Fitting a minibinder to a YlxR domain

How do you grip a surface crowded with arginine and lysine? Their side chains are long, flexible and positively charged, and a binder must compensate for any water it strips from them. That is the problem posed by this site on a bacterial YlxR domain-containing protein.

The target sequence: MSRKHVPIRFCVGCGKRSPKQELIRIRVDAKGSLVVGEQGEGRGAYLHNDPSCWEAFGARKGLVRSLRRSVERDVRQALVRKLAGTAKQD

The starting minibinder, 89 residues long: GNYYSPYSVPMYEDVNGDIHVHVTDANFDKFKAHIRKADPDGKFKINIEGEGIWDIFVFKKSESVSFDIIAKLARDFAKKNGLKLVIVQ

Predicted structure:
């Protein structure tokens, strides 16, 4: 019987690997916007629930390899604002 | 960490009972079509994730999803496409 595994994923913000359960899943929706979601069409990528990781991700542009597509800085910054807004409400 | 050939289909079961099947980008659309043929009623709930060279199909635990069922599906795909199923140790 094969060993059961803890899934590990790469954070697109800081570049470190963590258990998937410690990460936020993001994806590109039909409009090309980044949204948080466990379910949805297309590939997902992962990001720590940590403002420093959000800022690092938002400071880049171009290819997001985990999503297999380019995501421009303005689209990334929109996600960062959503995450920061949600964190403040909590 | 574990390195796997791009000519393999690495597969494992996670601690939650979900089954992870890895294919490269070259095999992504073919594997989607293979799943669609094997599950025409859409009983599998699948999240797709990217990491490195791999597109990872995560089959959510359910009455329709077991290690043996998904291993057979993945092995049939691998054979059909000149790939090798590799059970991650």
């Amino acid at each position: 019987m094969s060993r059961k595994h803890v899934p590990i994923r790469f954070c697109v913000g800081c570049g470190k690997r963590s258990p998937k359960q410690e990460l936020i899943r993001i994806r590109v929706d039909a409009k090309g916007s980044l949204v948080v979601g466990e379910q949805g069409e297309g590939r997902g990528a992962y990001l720590h629930n940590d403002p420093s990781c959000w800022e690092a991700f938002g400071a880049r542009k171009g290819l997001v390899r985990s999503l297999r597509r380019s995501v421009e800085r303005d689209v990334r910054q929109a996600l960062v604002r959503k995450l920061a807004g949600t964190a403040k409400q909590d | 960490g574990n390195y796997y050939s791009p000519y393999s289909v690495p597969m494992y079961e996670d601690v939650n009972g979900d089954i992870h099947v890895h294919v490269t980008d070259a095999n992504f659309d073919k594997f989607k079509a293979h799943i669609r043929k094997a599950d025409p009623d859409g009983k599998f709930k699948i999240n797709i994730e990217g990491e490195g060279i791999w597109d990872i199909f995560v089959f959510k635990k359910s009455e329709s999803v077991s290690f043996d069922i998904i291993a057979k599906l993945a092995r049939d795909f691998a054979k059909k496409n000149g790939l090798k199923l590799v059970i991650v140790q």

Nothing here is measured; both structures and outcomes are computed predictions. Each variant is built on the best design so far, called the template. Residues belong to the binder unless marked as the target's.

Problem: Does N47H+V58I+I87L make this a weaker binder?

Solution: Yes, it is predicted to be weaker. In the template, N47 on strand 3 hydrogen-bonds to the backbone of target E38, while V58 and I87 only graze the target. The variant cannot be placed reliably, leaving the cause unclear.

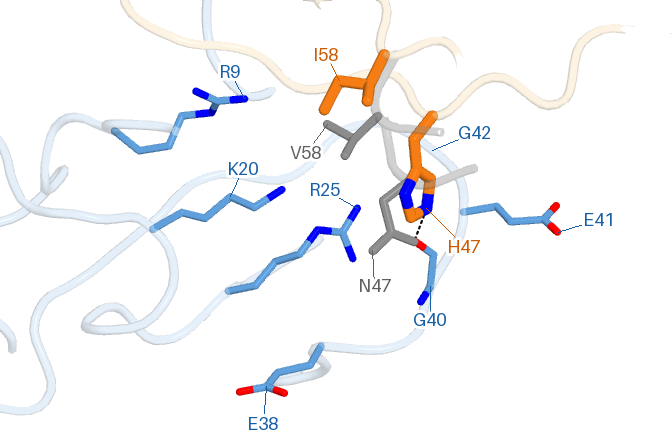
N47H and V58I near target R9, K20 and E38, with old side chains gray, new ones orange and target residues blue. Each close-up shows one of several predicted models, with close polar atoms joined by dashes; a bond that most other predictions lack is treated as absent in the text.

Problem: Is E13Q+G50E+G52P good or bad for binding?

Solution: Very bad, by prediction, with no dependable bound arrangement. The template's E13 forms a salt bridge with target K4, and G50 pairs backbone to backbone with target G44. A side chain at 50 may crowd that pairing, though no change is isolated.

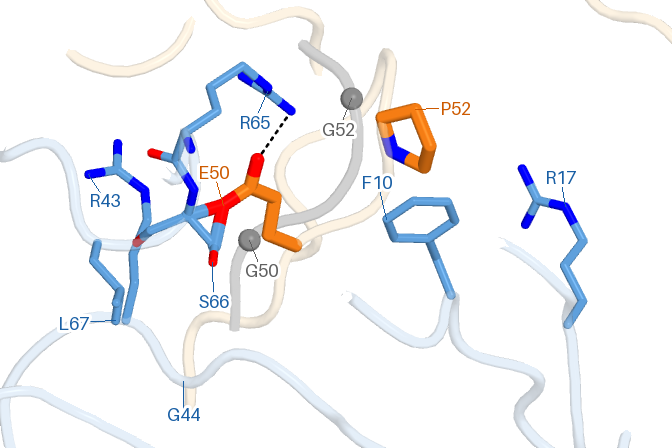
G50E and G52P beside target F10, G44 and S66.

Problem: Should we expect F28W+V88Y+Q89A to leave binding intact, or alter it?

Solution: Expect it to worsen. F28 on helix 1 originally rests against target R43, and the backbone of V88 bonds to target H5. Larger rings might fit poorly, but the new geometry is too uncertain to tell.

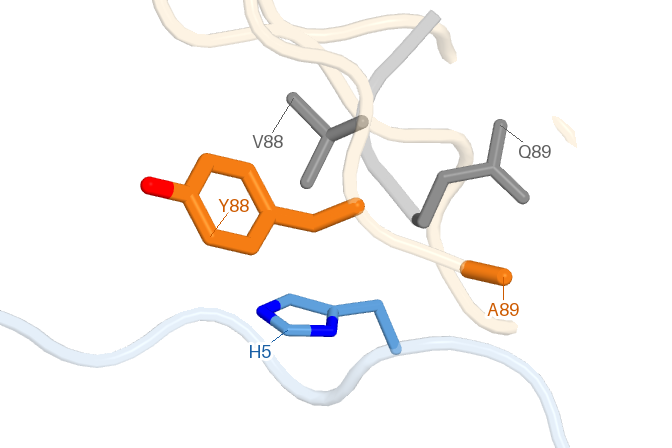
Q89A and V88Y beside target H5.

Problem: Does I48Y+G50L+F67L hold the target more firmly than the template does?

Solution: No, less firmly, as modelled. I48 and G50 both tie strand 3 to the backbone of target G44, whereas F67 merely brushes target S2. Added bulk could disturb the pairing, although no trustworthy placement confirms it.

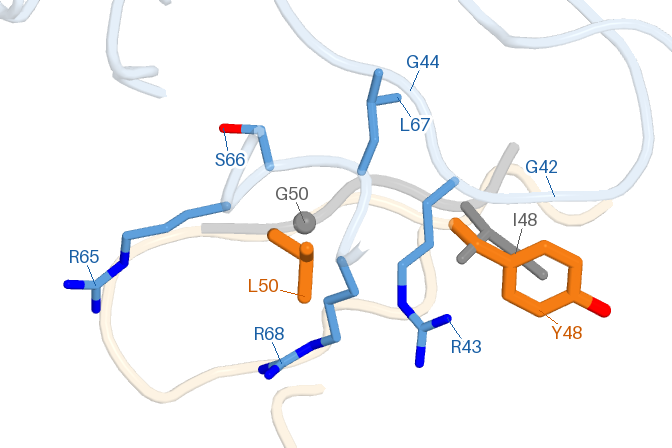
G50L and I48Y near target R43, G44 and S66.

Problem: How, does G52P+I69K+V88P affect binding?

Solution: It greatly boosts predicted binding and becomes the template. Loop residue P52 keeps glycine's backbone bond to target R68 and adds packing against target F10 and R65. P88 trades a hydrogen bond with target H5 for packing, and K69 makes no lasting contact. Nearby, E51 gains bonds to target F10 and R68, while D25 loses target R43 and G50 loses target S66. The prolines plausibly stiffen their loops while adding nonpolar surface, but credit belongs to the whole set.

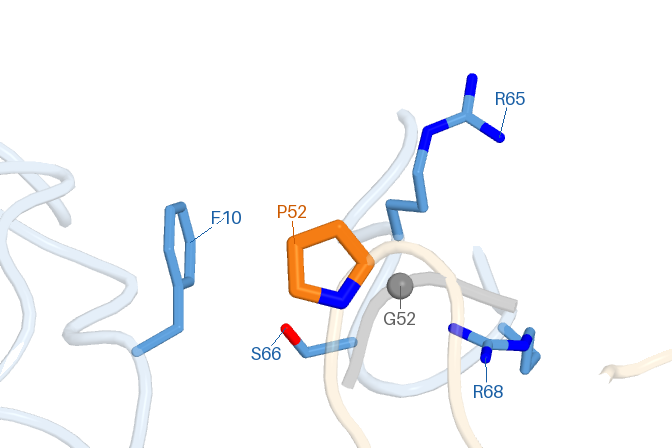
G52P among target F10, R65, S66 and R68.

Problem: Is the binder weaker with E13Q+N47S+G50M?

Solution: Yes, far weaker in the prediction, and its position is unresolved. N47 hardly meets the target in this template. Losing E13's charge beside target K4, or crowding the pairing of G50 with target G44, seems a likelier cause.

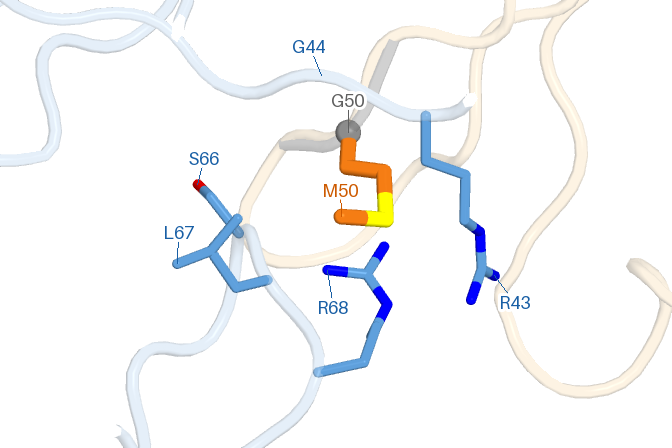
G50M near target R43, G44 and S66.

Problem: Good or bad for binding: D25E?

Solution: Good, as computed, and the change is kept. On helix 1, D25 forms a salt bridge with target R68, whereas E25 lies against that arginine. The extra methylene may offer more contact surface while preserving the negative charge.

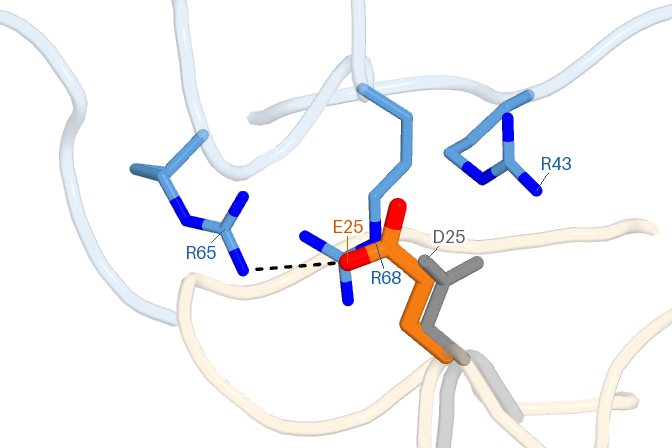
D25E beside target R43, R65 and R68.

Problem: Will F28H+I48P+I56K leave binding intact, or shift it?

Solution: Predicted binding shifts sharply for the worse, with no credible docking. F28 and I48 normally lean on target R43, and I56 on target R9. Proline could disrupt the strand pairing, and lysine could repel the arginine.

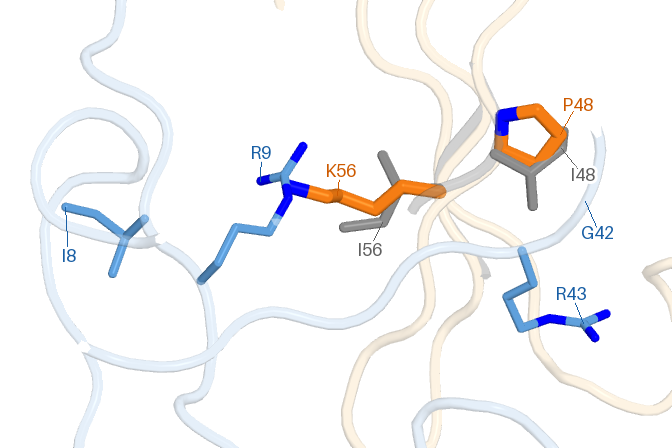
I48P and I56K, overlaid on the template's pose, near target R9 and R43.

Problem: Is the target held more firmly after V15S+E49Y+D55E?

Solution: No, the modelled hold is much looser. In the template, V15 nestles against target K4 and V6, E49 bridges to target R9 and K20, and D55 to target R43 and R68. Removing the acid at 49 is a reasonable suspect, but the variant's contacts cannot be established.

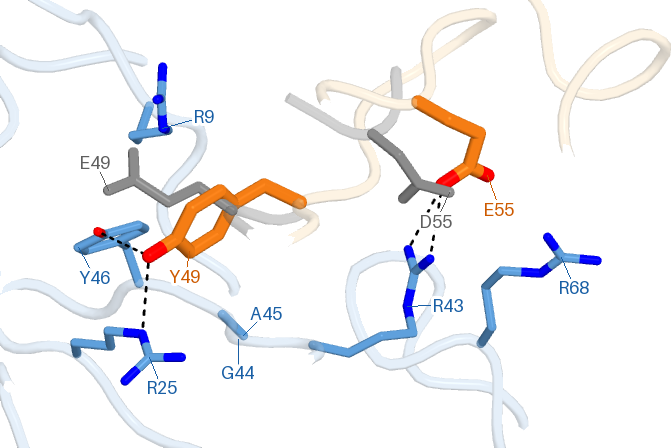
E49Y and D55E near target R9, R43, Y46 and R68.

Problem: Briefly, what does E51A do to binding?

Solution: It erodes predicted binding. Alanine retains the loop's backbone bond to target R68 but loses glutamate's packing against target R9 and F10 and its hydrogen bond to the latter's backbone. Because this change stands alone, it suggests that the side chain itself contributes.

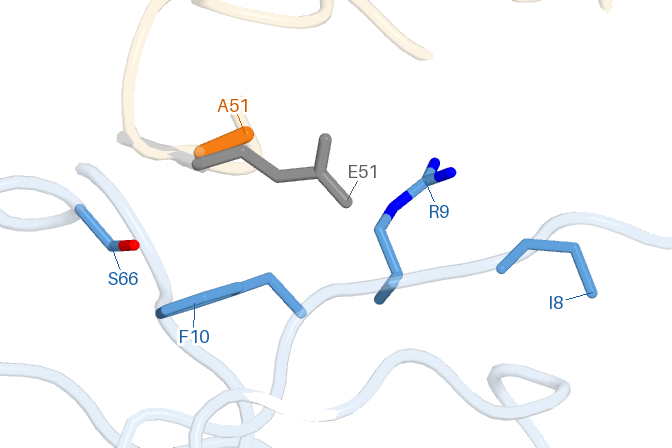
E51A beside target I8, R9 and F10.

Problem: Does I53V make a weaker binder?

Solution: Not weaker, just about equivalent by prediction, so the template stays. The backbone bond from loop residue I53 to target R68 fades to a glancing contact, which suggests that this particular bond is dispensable.

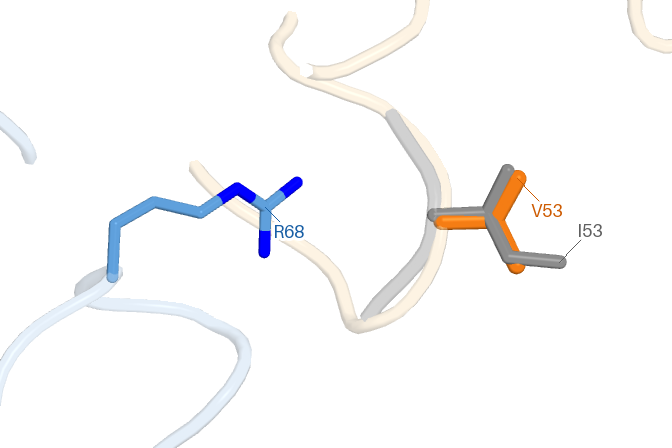
I53V beside target R68.

Problem: Is E13Q+P52M+W54Y good or bad for binding?

Solution: The computed effect is very bad. P52 sits against target F10 and R65, and both it and W54 bond to target R68 through their backbones. Removing the proline may loosen this turn, though without a reliable complex the blame is unsettled.

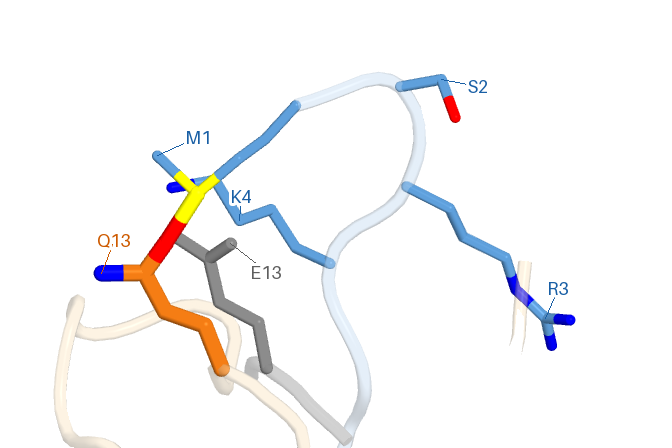
E13Q near target S2, R3 and K4.

Problem: Should we expect binding to stay intact with H20A+F28M+E49K, or to move?

Solution: Expect it to move far for the worse. Alanine removes the strand 2 histidine that touches target P7 and bonds to target R9. Lysine reverses the charge facing target R9 and K20. Repulsion is plausible, but no convincing placement emerges to show it.

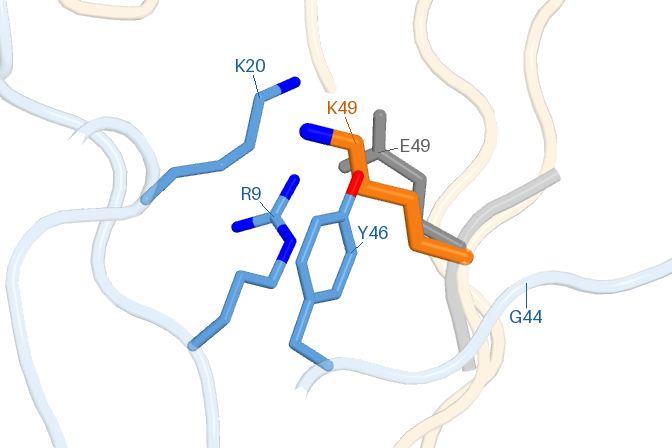
E49K, overlaid on the template's pose, near target R9, K20 and Y46.

Problem: Does E13Q+E51R+P52Q grip more firmly than the template?

Solution: No, it is predicted to grip far less firmly, in no well-defined orientation. E51 and P52 both cover target F10. Replacing them probably spoils that fit while bringing positive charge near target R9.

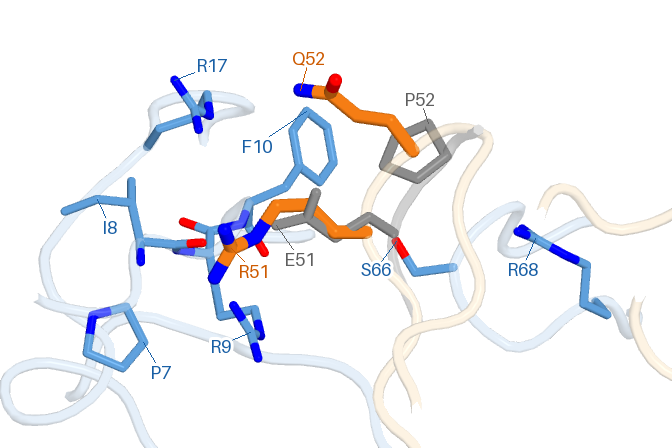
E51R and P52Q, overlaid on the template's pose, near target R9, F10 and R17.

Problem: In short, how does V15H+N47Q+E49D affect binding?

Solution: It boosts modelled binding, and all three changes carry forward. Where N47 skims target E38, Q47 hydrogen-bonds to it and rests on target R25. The shorter D49 keeps target R9 and Y46 but switches a salt bridge from target K20 to target R25. H15 retains target K4 while losing valine's contacts with target H5 and V6. Elsewhere, Y12, F67 and Q89 gain contacts along the target's N-terminal stretch. A better-seated strand 3 may explain the gain, though the contributions cannot be separated.

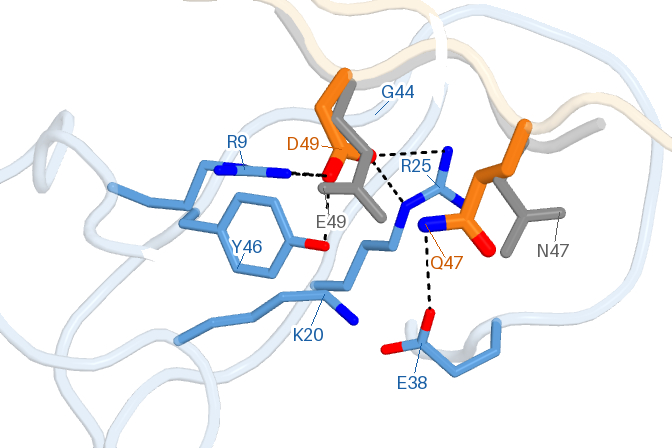
E49D and N47Q among target R9, K20, R25, E38 and Y46.

Problem: Does E13Q+H15F+Q47D weaken the binder?

Solution: No, predicted binding is about equal, and the template is retained. Q13 keeps its backbone bond to target H5, and F15 extends its packing from target K4 to target H5 and V6. D47 gives up glutamine's contacts and puts an acid near target E38, while D49 picks up target K20. Gains and losses may cancel.

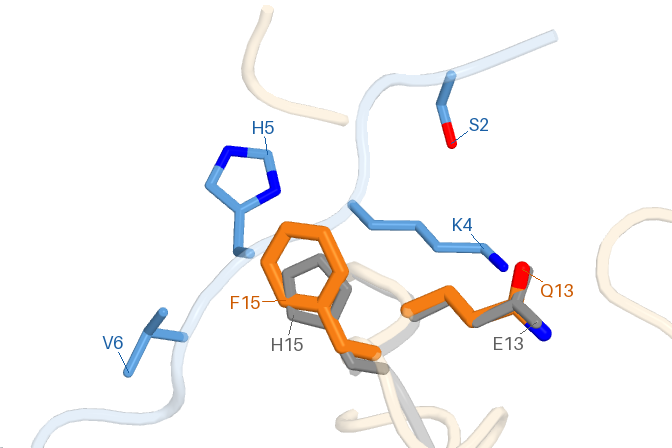
H15F and E13Q beside target K4, H5 and V6.

Problem: Good or bad for binding: W54P+I56V+S62N?

Solution: Very bad, according to the prediction. On strand 4, P54 loses tryptophan's backbone bond to target R68, while V56 still meets target R9. Position 62 has no steady contact either way. Packing also lapses between E25 and target R68 and between E51 and target F10, and K60 approaches the like-charged target K20. Proline may distort the strand, though it is not tested alone.

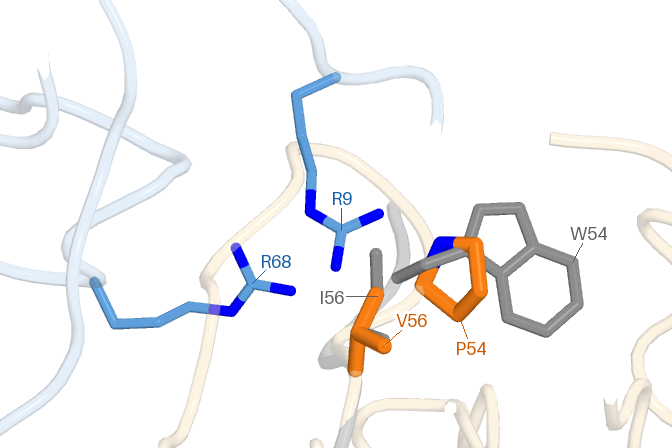
I56V and W54P beside target R9 and R68.

The best design combines V15H+D25E+N47Q+E49D+G52P+I69K+V88P and is predicted to bind far better than the start.

Its sequence: GNYYSPYSVPMYEDHNGDIHVHVTEANFDKFKAHIRKADPDGKFKIQIDGEPIWDIFVFKKSESVSFDKIAKLARDFAKKNGLKLVIPQ

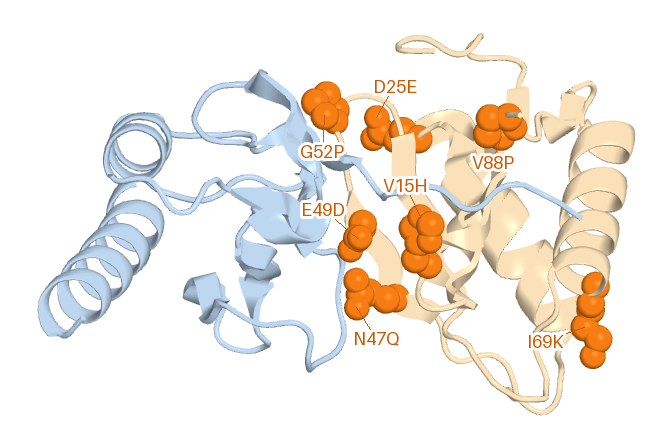
The whole final complex, with the target pale blue, the binder pale orange and side chains that differ from the start as orange spheres.

What does this target want? The predictions favor a closely paired strand surrounded by acids. I48 and G50 meet the backbone of target G44. D49 faces target R9, R25 and Y46, E51 engages target R9, F10 and R17, and E25 and D55 converge on target R68. Single changes support glutamate over aspartate at 25 and over alanine at 51. Grouped changes support an acid at 49, proline at 52 against target F10, and neutral, polar glutamine at 47 beside target E38. Residues 12 to 15, H20 and P88 hold the target's N-terminal stretch, with some apparent freedom at 13 and 15.

The predictions disfavor combinations that add a side chain at 50, put proline into the strands at 48 or 54, remove it from 52, or place positive charge at 49, 51 or 56.